Q: A methionine sits among polar and acidic neighbours on one helix of the target, a DJ-1 family protein from Eubacteriales. How does a 73-residue minibinder fare against this protein as its side chains are replaced?

The target sequence is: MRVAVYFGTGYEEIEALSVVDILRRGKVEVTMVGVSGKTVVSSRGISVNMDKTIDEVDHTKVDMIVLPGGVPGINHLEENSMLIEQLRCFKEQHKWIAAICAAPSILGKHGLLKGETATCYPGYENELIGCQYSEEGVVLSNHVVTGKGAGYSISFAFKLLEIIKGEIVAGEVKKGMLIADK

The binder starts as: SLEEYFAASGMTPASLKRFARLNARAFVSFIERLMERYGLSPGDLSPQQLALYEFAKAKAREERRRRRRRRRQ

Folding the sequences together gives this model.
């Protein structure tokens, strides 16, 4: 299973890079995709070089799209028409979509959460159009995974790893990272 | 106009060609939504836009056929 993580200027680096780091520890093929160019600056001024720009990605070979939060990061994600059309294609094809923090609002605004259970950063709930809102930190609903915010970045990334590689691989990565049992 | 939209969105002719080639289904949906938004038909597209649109439609049909064959196994 191949994963693409999308970066717009002002992305939340803990949310984005926790997914990249943890999935790569589990030997998942992860592409860092820039929607604001090949080098993308985080909301806290951290510059990261992308693997590809979005127009260079063949999404027929991607199994999961991951949307980190961050402002204005989510604005740059939502303004990218290529990304929005890919999200629609993924939903229609029952492929995986994951979003954390404010990013679930992108899914809600574009009708991709209808009939789903989802969470988001406090204050964005009204933008999750058609969903049943959940207070849980990480929510799996069909092929959609949502996370509440940066403090849940590690839990969110491990939920994705579990979906992709199973509980045994996820457990091995947790042990290697010294994730506490309790 | 479509040209104004592409310029404002930072889309170059090269990036549009890559989009259509690598993501034909999404590109078709993208163009069709823009045409609907601006009240356009395929006859209103430039020769280059029309060629790219027709290319992407043909490729999207081919990709759909391959996906159906894989599901039948």
């Amino acid at each position: 299973m191949r994963v693409a993580v999308y970066f717009g200027t002002g992305y939340e680096e803990i949310e984005a890079l926790s997914v990249v780091d943890i999935l790569r520890r589990g030997k998942v093929e992860v592409t860092m995709v820039g929607v604001s160019g090949k080098t993308v600056v985080s909301s806290r001024g951290i510059s990261v070089n992308m693997d590809k720009t979005i127009d260079e990605v063949d999404h027929t070979k991607v199994d999961m799209i991951v949307l980190p939060g961050g402002v204005p990061g989510i604005n740059h994600l939502e303004e990218n028409s290529m990304l929005i059309e890919q999200l629609r294609c993924f939903k229609e094809q029952h492929k995986w979509i994951a979003a954390i923090c404010a990013a679930p609002s992108i899914l809600g605004k574009h009708g991709l959460l209808k009939g789903e259970t989802a969470t988001c950063y406090p204050g964005y709930e009204n933008e999750l159009i058609g969903c049943q809102y959940s207070e849980e930190g990480v929510v799996l609903s069909n092929h959609v995974v949502t996370g509440k915010g940066a403090g849940y970045s590690i839990s969110f990334a491990f939920k994705l790893l579990e979906i992709i590689k199973g509980e045994i691989v996820a457990g091995e990565v947790k042990k290697g990272m010294l994730i506490a049992d309790k | 106009s479509l040209e104004e939209y592409f310029a404002a969105s930072g889309m170059t002719p090269a990036s549009l060609k890559r989009f259509a080639r690598l993501n034909a289904r999404a590109f078709v949906s993208f163009i069709e939504r823009l045409m609907e938004r601006y009240g356009l038909s395929p006859g209103d597209l430039s020769p280059q836009q029309l060629a790219l649109y027709e290319f992407a439609k043909a490729k999207a049909r081919e990709e759909r056929r391959r996906r159906r064959r894989r599901r039948r196994q």

A: All the structures and outcomes here are computed, and none is measured. The starting design, which has no reliable bound position, is the running best at the outset.

Q: What happens with binder Phe19 to Val and Arg33 to Tyr together?

A: The predicted effect is negative. The variant shrinks a hydrophobic side chain on the binder's second helix and removes a charge from its third. Neither design docks convincingly, so contacts cannot explain the difference, and the start is retained.

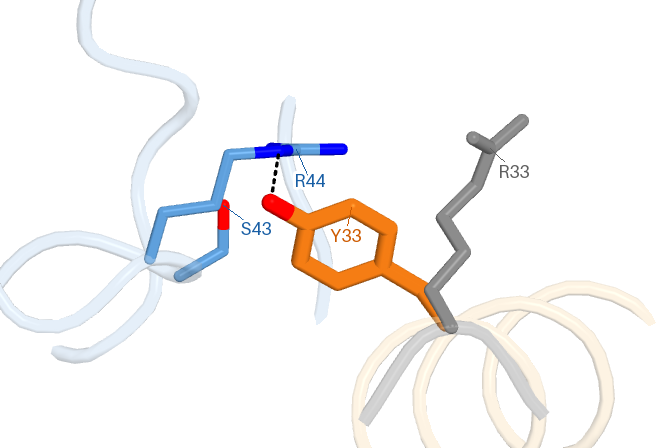
Arg33 to Tyr near target Ser43 and Arg44, with the old binder laid onto the new pose, the old side chain gray, the new one orange and target residues blue. Throughout, dashed lines are the polar contacts of just the one model drawn; only those that persist from model to model count as bonds in the text.

Q: And Phe19 to Leu with Asn23 to Leu?

A: Predicted binding is weaker. An aromatic ring and a polar loop residue both become aliphatic, but the placement is still too uncertain to say why that hurts. The start remains the running best.

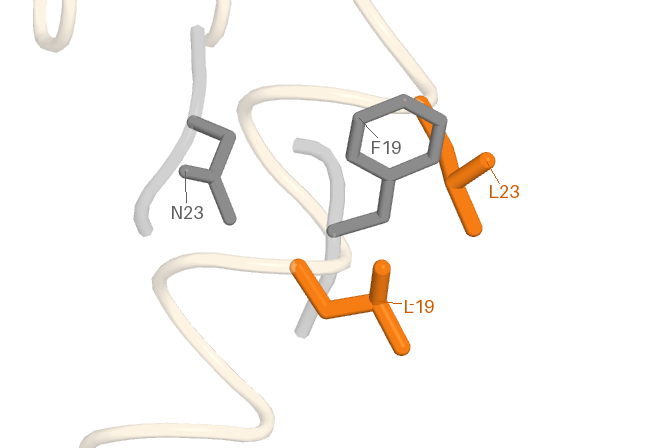
Phe19 to Leu and Asn23 to Leu, with the old binder laid onto the new pose.

Q: What about Phe30 to Val?

A: The predicted effect is large and positive. The binder now takes up a definite position, with Val30 on its third helix resting against target Ser81, Met82 and Glu85. Valine plausibly supplies a hydrophobic surface for the methionine while letting the helices approach more closely than a phenyl ring allows. This variant becomes the running best.

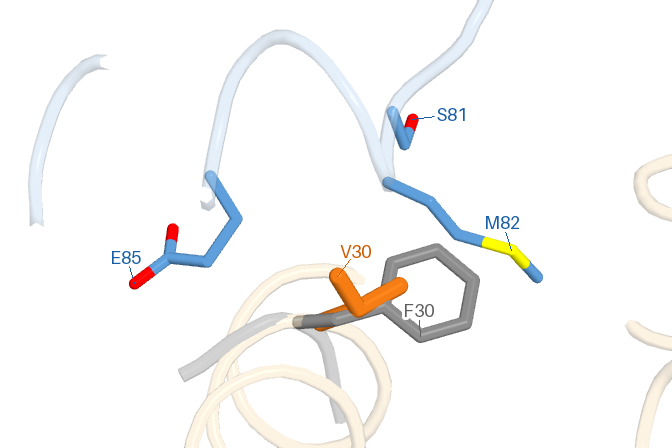
Phe30 to Val, with target Ser81, Met82 and Glu85.

Q: How does Arg25 to Pro fare alongside Ser29 to Gln?

A: Predicted binding is much weaker. Binder Arg25 only grazes target Gln93, while Ser29 lies against target Glu85 and hydrogen bonds to it. After the replacements, the binder has no dependable placement. Proline may distort the third helix, or glutamine may fail to reproduce the serine's bond, but the pair cannot be separated. Both are dropped.

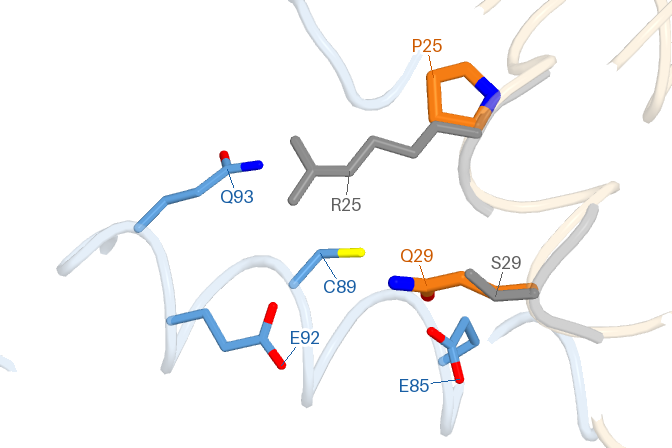
Arg25 to Pro and Ser29 to Gln, overlaid on the earlier pose with target Glu85, Cys89, Glu92 and Gln93.

Q: What does Leu22 to His do?

A: It has a strongly negative predicted effect. From the second helix, Leu22 lies along target Glu56, Val57 and Asp58, whereas the histidine variant finds no settled position. Although acids flank this stretch, it seems to suit a flexible nonpolar side chain better than a polar ring. Leucine stays.

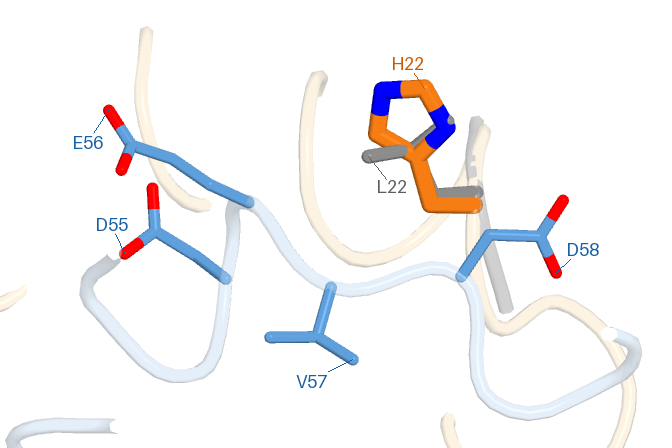
Leu22 to His, with target Asp55, Glu56, Val57 and Asp58.

Q: And Arg18 to His?

A: Predicted binding becomes far weaker. Binder Arg18 leans on target Asp55 and forms a salt bridge with it. Histidine is shorter and mostly uncharged at neutral pH, so it probably cannot maintain that pairing, and the docking becomes unreliable. Arginine is kept.

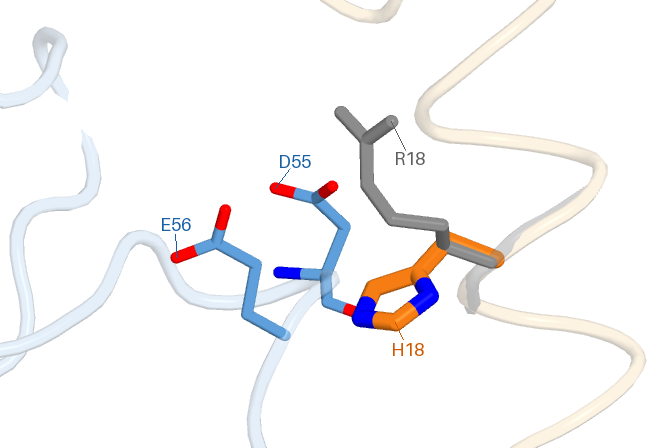
Arg18 to His, overlaid on the earlier pose with target Asp55 and Glu56.

Q: What comes of Asn23 to His with Val30 to Ala?

A: The predicted effect is negative, and large. Binder Asn23, in the loop between the second and third helices, hydrogen bonds to the backbone of target Val57 and His59, and to the His59 and Gln86 side chains. Histidine may not fit that arrangement, and alanine offers less surface than valine to target Met82. Either could account for the loss of a defined pose, and neither is adopted.

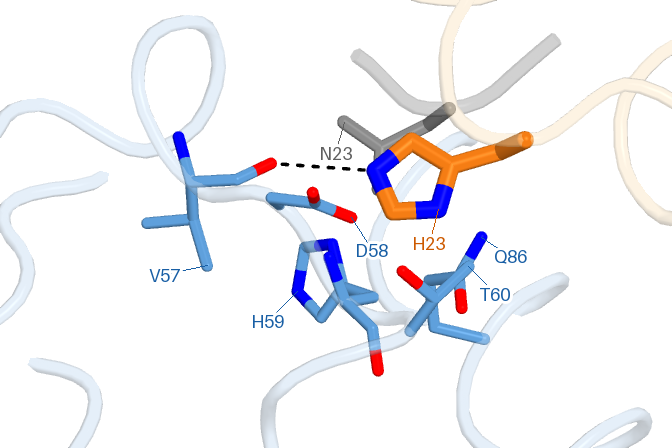
Asn23 to His, with target Val57, Asp58, His59, Thr60 and Gln86.

Q: How about Tyr5 to Phe together with Phe19 to Leu?

A: This pair gives much weaker predicted binding. Tyr5, on the binder's first helix, touches target Ser81 and hydrogen bonds to it, while binder Phe19 covers target Asp55 and Met82. The variant lacks both the tyrosine hydroxyl and the broad ring at position 19, and it no longer docks reliably. Which loss matters more is unresolved, and the running best stands.

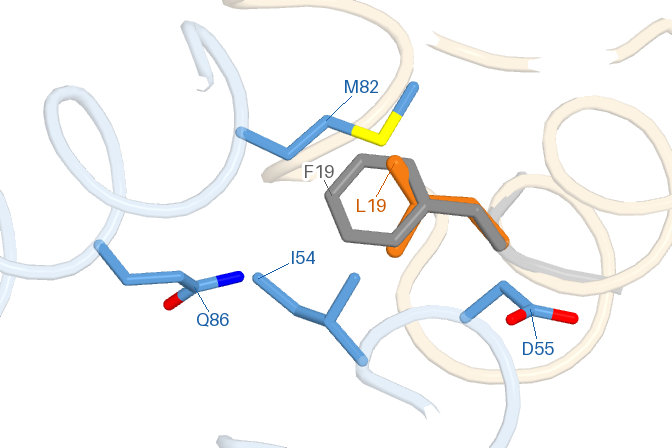
Phe19 to Leu, overlaid on the earlier pose with target Ile54, Asp55, Met82 and Gln86.

Q: What is the result of Arg25 to Glu?

A: Predicted binding is about the same. Either side chain merely brushes target Gln93, though binder Ala26 gains contact with target Glu85. Tolerance of a reversed charge suggests that position 25 lies at the fringe of the interface. The replacement is not carried forward.

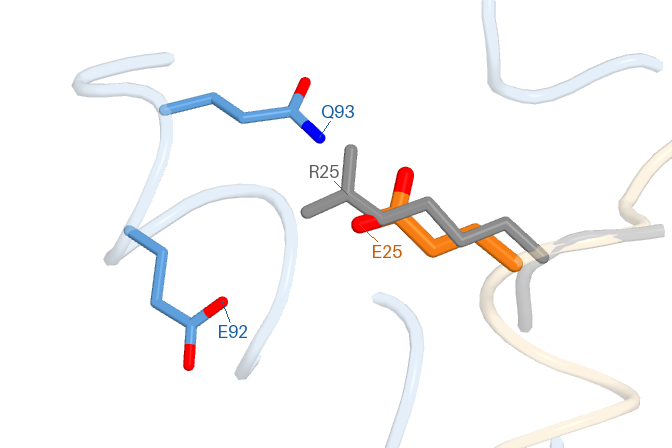
Arg25 to Glu, with target Glu92 and Gln93.

Q: And Ala26 to Val combined with Ser29 to Arg?

A: Predicted binding is stronger. Where binder Ala26 scarcely reaches target Glu85 and Gln86, valine sits against both and against Cys89. Arg29 gives up the serine's hydrogen bond, but lies along target Glu85 and Cys89 and forms salt bridges with Glu85 and Glu92. Elsewhere, binder Arg18 gains contact with target Glu56, while binder Phe6 and Arg33 lose their contacts with target Met82 and Arg88, respectively. Fuller packing and complementary charge could both contribute, so the credit belongs to the pair, and both enter the running best.

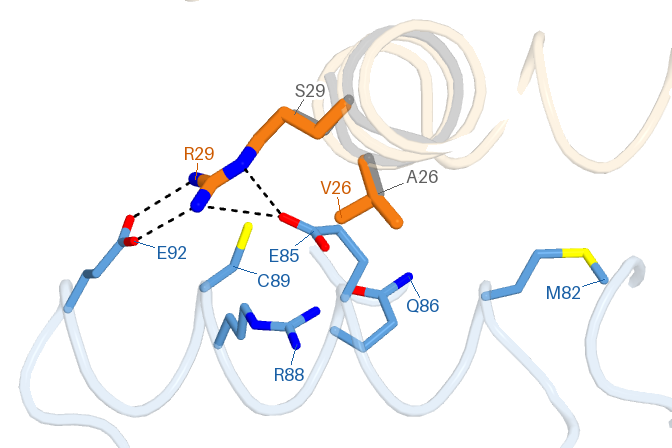
Ala26 to Val and Ser29 to Arg, with target Met82, Glu85, Gln86, Arg88, Cys89 and Glu92.

Q: What does Phe19 to Glu do?

A: Its predicted effect is sharply negative. Binder Phe19 nestles against target Ile54, Asp55 and Met82, and with glutamate there the binder's position becomes uncertain. The likely reason is that an acid is a poor partner for the nonpolar side chains and is repelled by the aspartate. Phenylalanine remains.

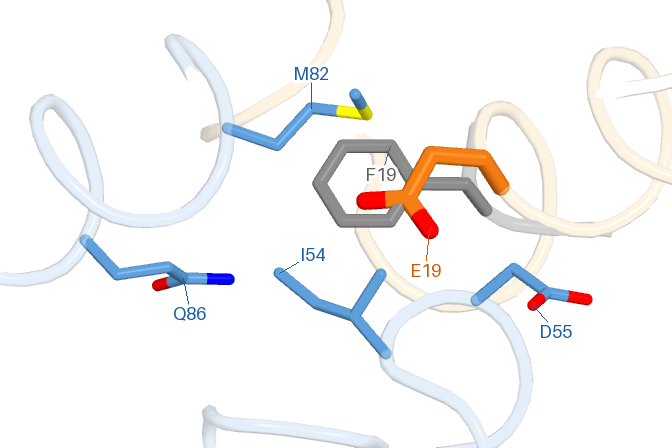
Phe19 to Glu, overlaid on the earlier pose with target Ile54, Asp55, Met82 and Gln86.

Q: How does Arg61 to Ala compare?

A: The predicted effect is essentially neutral. This position on the binder's fourth helix makes no lasting contact with the target as either residue, so the running best is unchanged.

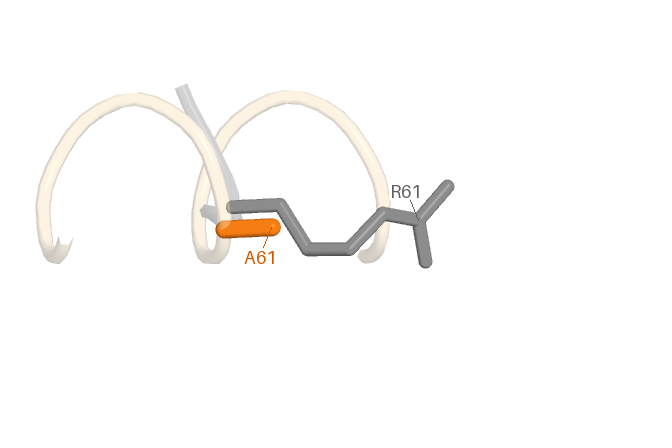
Arg61 to Ala on the binder.

Q: What about Asn23 to Asp?

A: Predicted binding is far weaker. The asparagine's hydrogen bonds to target Val57, His59 and Gln86 give way to an unsettled pose. Aspartate has nearly the same shape, but its side chain cannot donate a hydrogen bond and brings a negative charge near target Asp58. The amide itself therefore appears to matter, and Asn23 is retained.

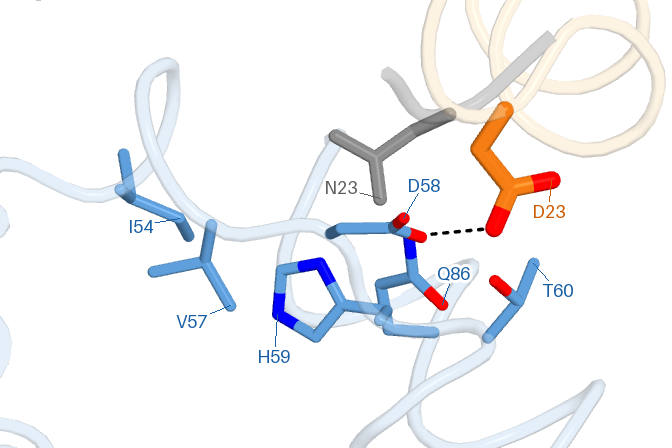
Asn23 to Asp, with target Ile54, Val57, Asp58, His59, Thr60 and Gln86.

Q: And Ser15 to Lys?

A: The predicted effect is positive. Both serine and lysine, on the binder's second helix, touch target Asp55, and no new salt bridge appears, so the contacts do not explain the gain. A general attraction between lysine and this acidic region is one possibility. Lys15 joins the running best.

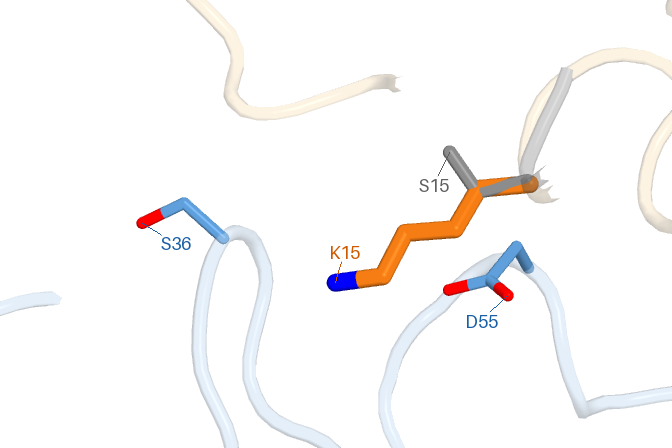
Ser15 to Lys, with target Ser36 and Asp55.

Q: What follows from Arg66 to Ala?

A: Predicted binding hardly changes. Neither residue at this fourth-helix position engages the target steadily. Binder Phe6 regains contact with target Met82, without evident benefit, and the replacement is left out.

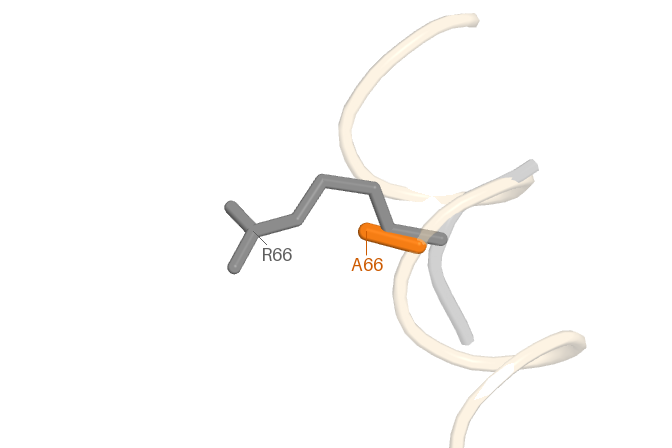
Arg66 to Ala on the binder.

Q: And Arg68 to Gly?

A: The predicted effect is negligible. Glycine tends to loosen a helix, but this part of the binder's arginine-rich tail has no persistent target contact before or after. The running best keeps its arginine.

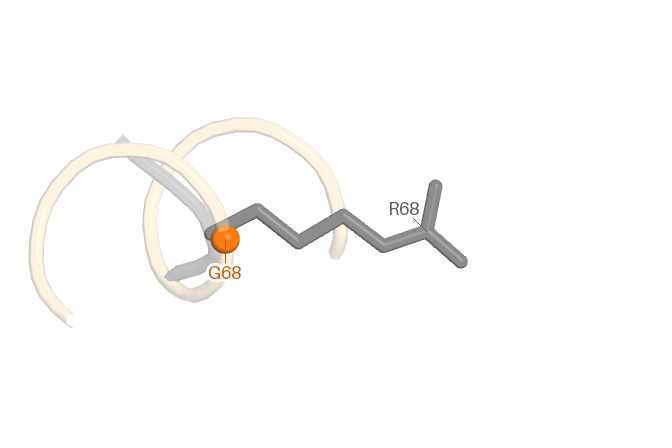
Arg68 to Gly on the binder.

Q: How does Phe19 to Glu fare with Lys15 present?

A: Predicted binding is again much weaker. The ring's contacts with target Ile54, Asp55 and Met82 disappear along with any reliable placement. A lysine one helical turn away apparently cannot compensate for an acid here, so Phe19 stays.

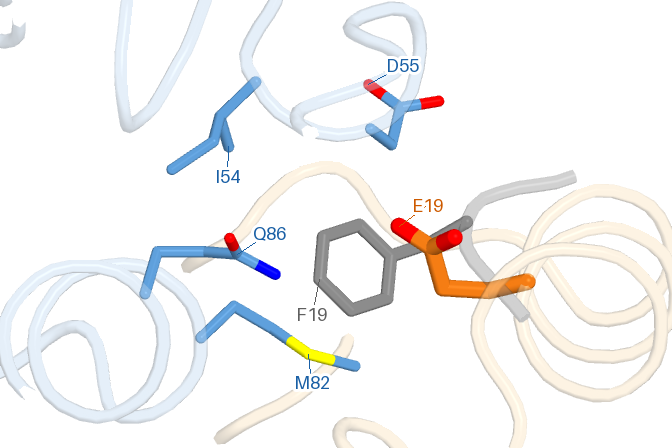
Phe19 to Glu, with target Ile54, Asp55, Met82 and Gln86.

Q: What happens with Val30 to Arg?

A: There is a large negative predicted effect. Valine fits against target Ser81, Met82 and Glu85, while the arginine variant has no well-defined position. Although arginine could in principle pair with the glutamate, its poor showing, like that of phenylalanine, suggests that this spot has room only for a compact side chain. Val30 is kept.

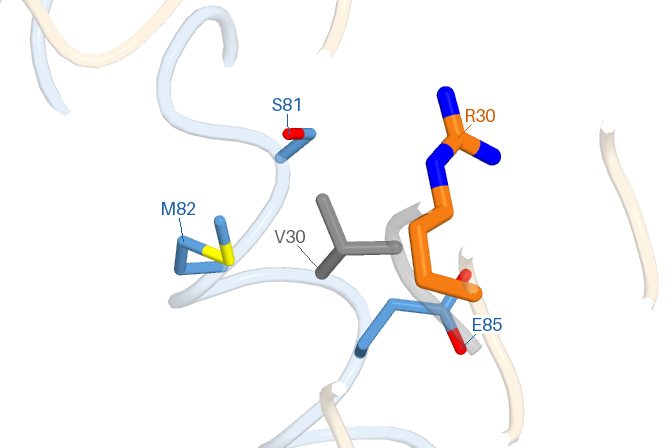
Val30 to Arg, with target Ser81, Met82 and Glu85.

Q: Which design is best overall?

A: It is the one carrying Ser15 to Lys, Ala26 to Val, Ser29 to Arg and Phe30 to Val. Its modelled interface is confident, and its predicted binding is far stronger than that of the start.

Its sequence is: SLEEYFAASGMTPAKLKRFARLNARVFVRVIERLMERYGLSPGDLSPQQLALYEFAKAKAREERRRRRRRRRQ

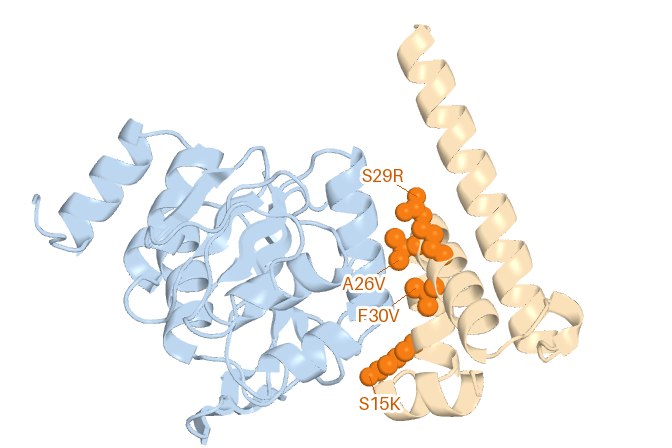
The final complex, with the target pale blue, the binder pale orange and side chains that differ from the start as orange spheres.

Q: What does this target want from a binder?

A: The predictions favor nonpolar side chains around target Met82, with a compact valine at binder position 30 and phenylalanine at 19, joined by Met11. Binder Leu22 lies along target residues 56 to 58, and the amide of Asn23 hydrogen bonds to target Val57, His59 and Gln86. Binder Tyr5 bonds to target Glu79 and Ser81, though its contribution is never isolated.

Around that core, the predictions favor positive charge facing the target's acids, with binder Arg18 and Lys15 at Asp55. Binder Val26 and Arg29 help as a pair near target Cys89. In the final model, Arg29 forms its salt bridge with target Glu92, and binder Arg33 pairs with target Glu85 despite lying close to the like-charged target Arg88.

The predictions disfavor bulk at binder position 30, acids at 19 or 23, and histidine at 18 or 22. Reversing the charge at 25, or removing a single arginine at 61, 66 or 68, makes little predicted difference.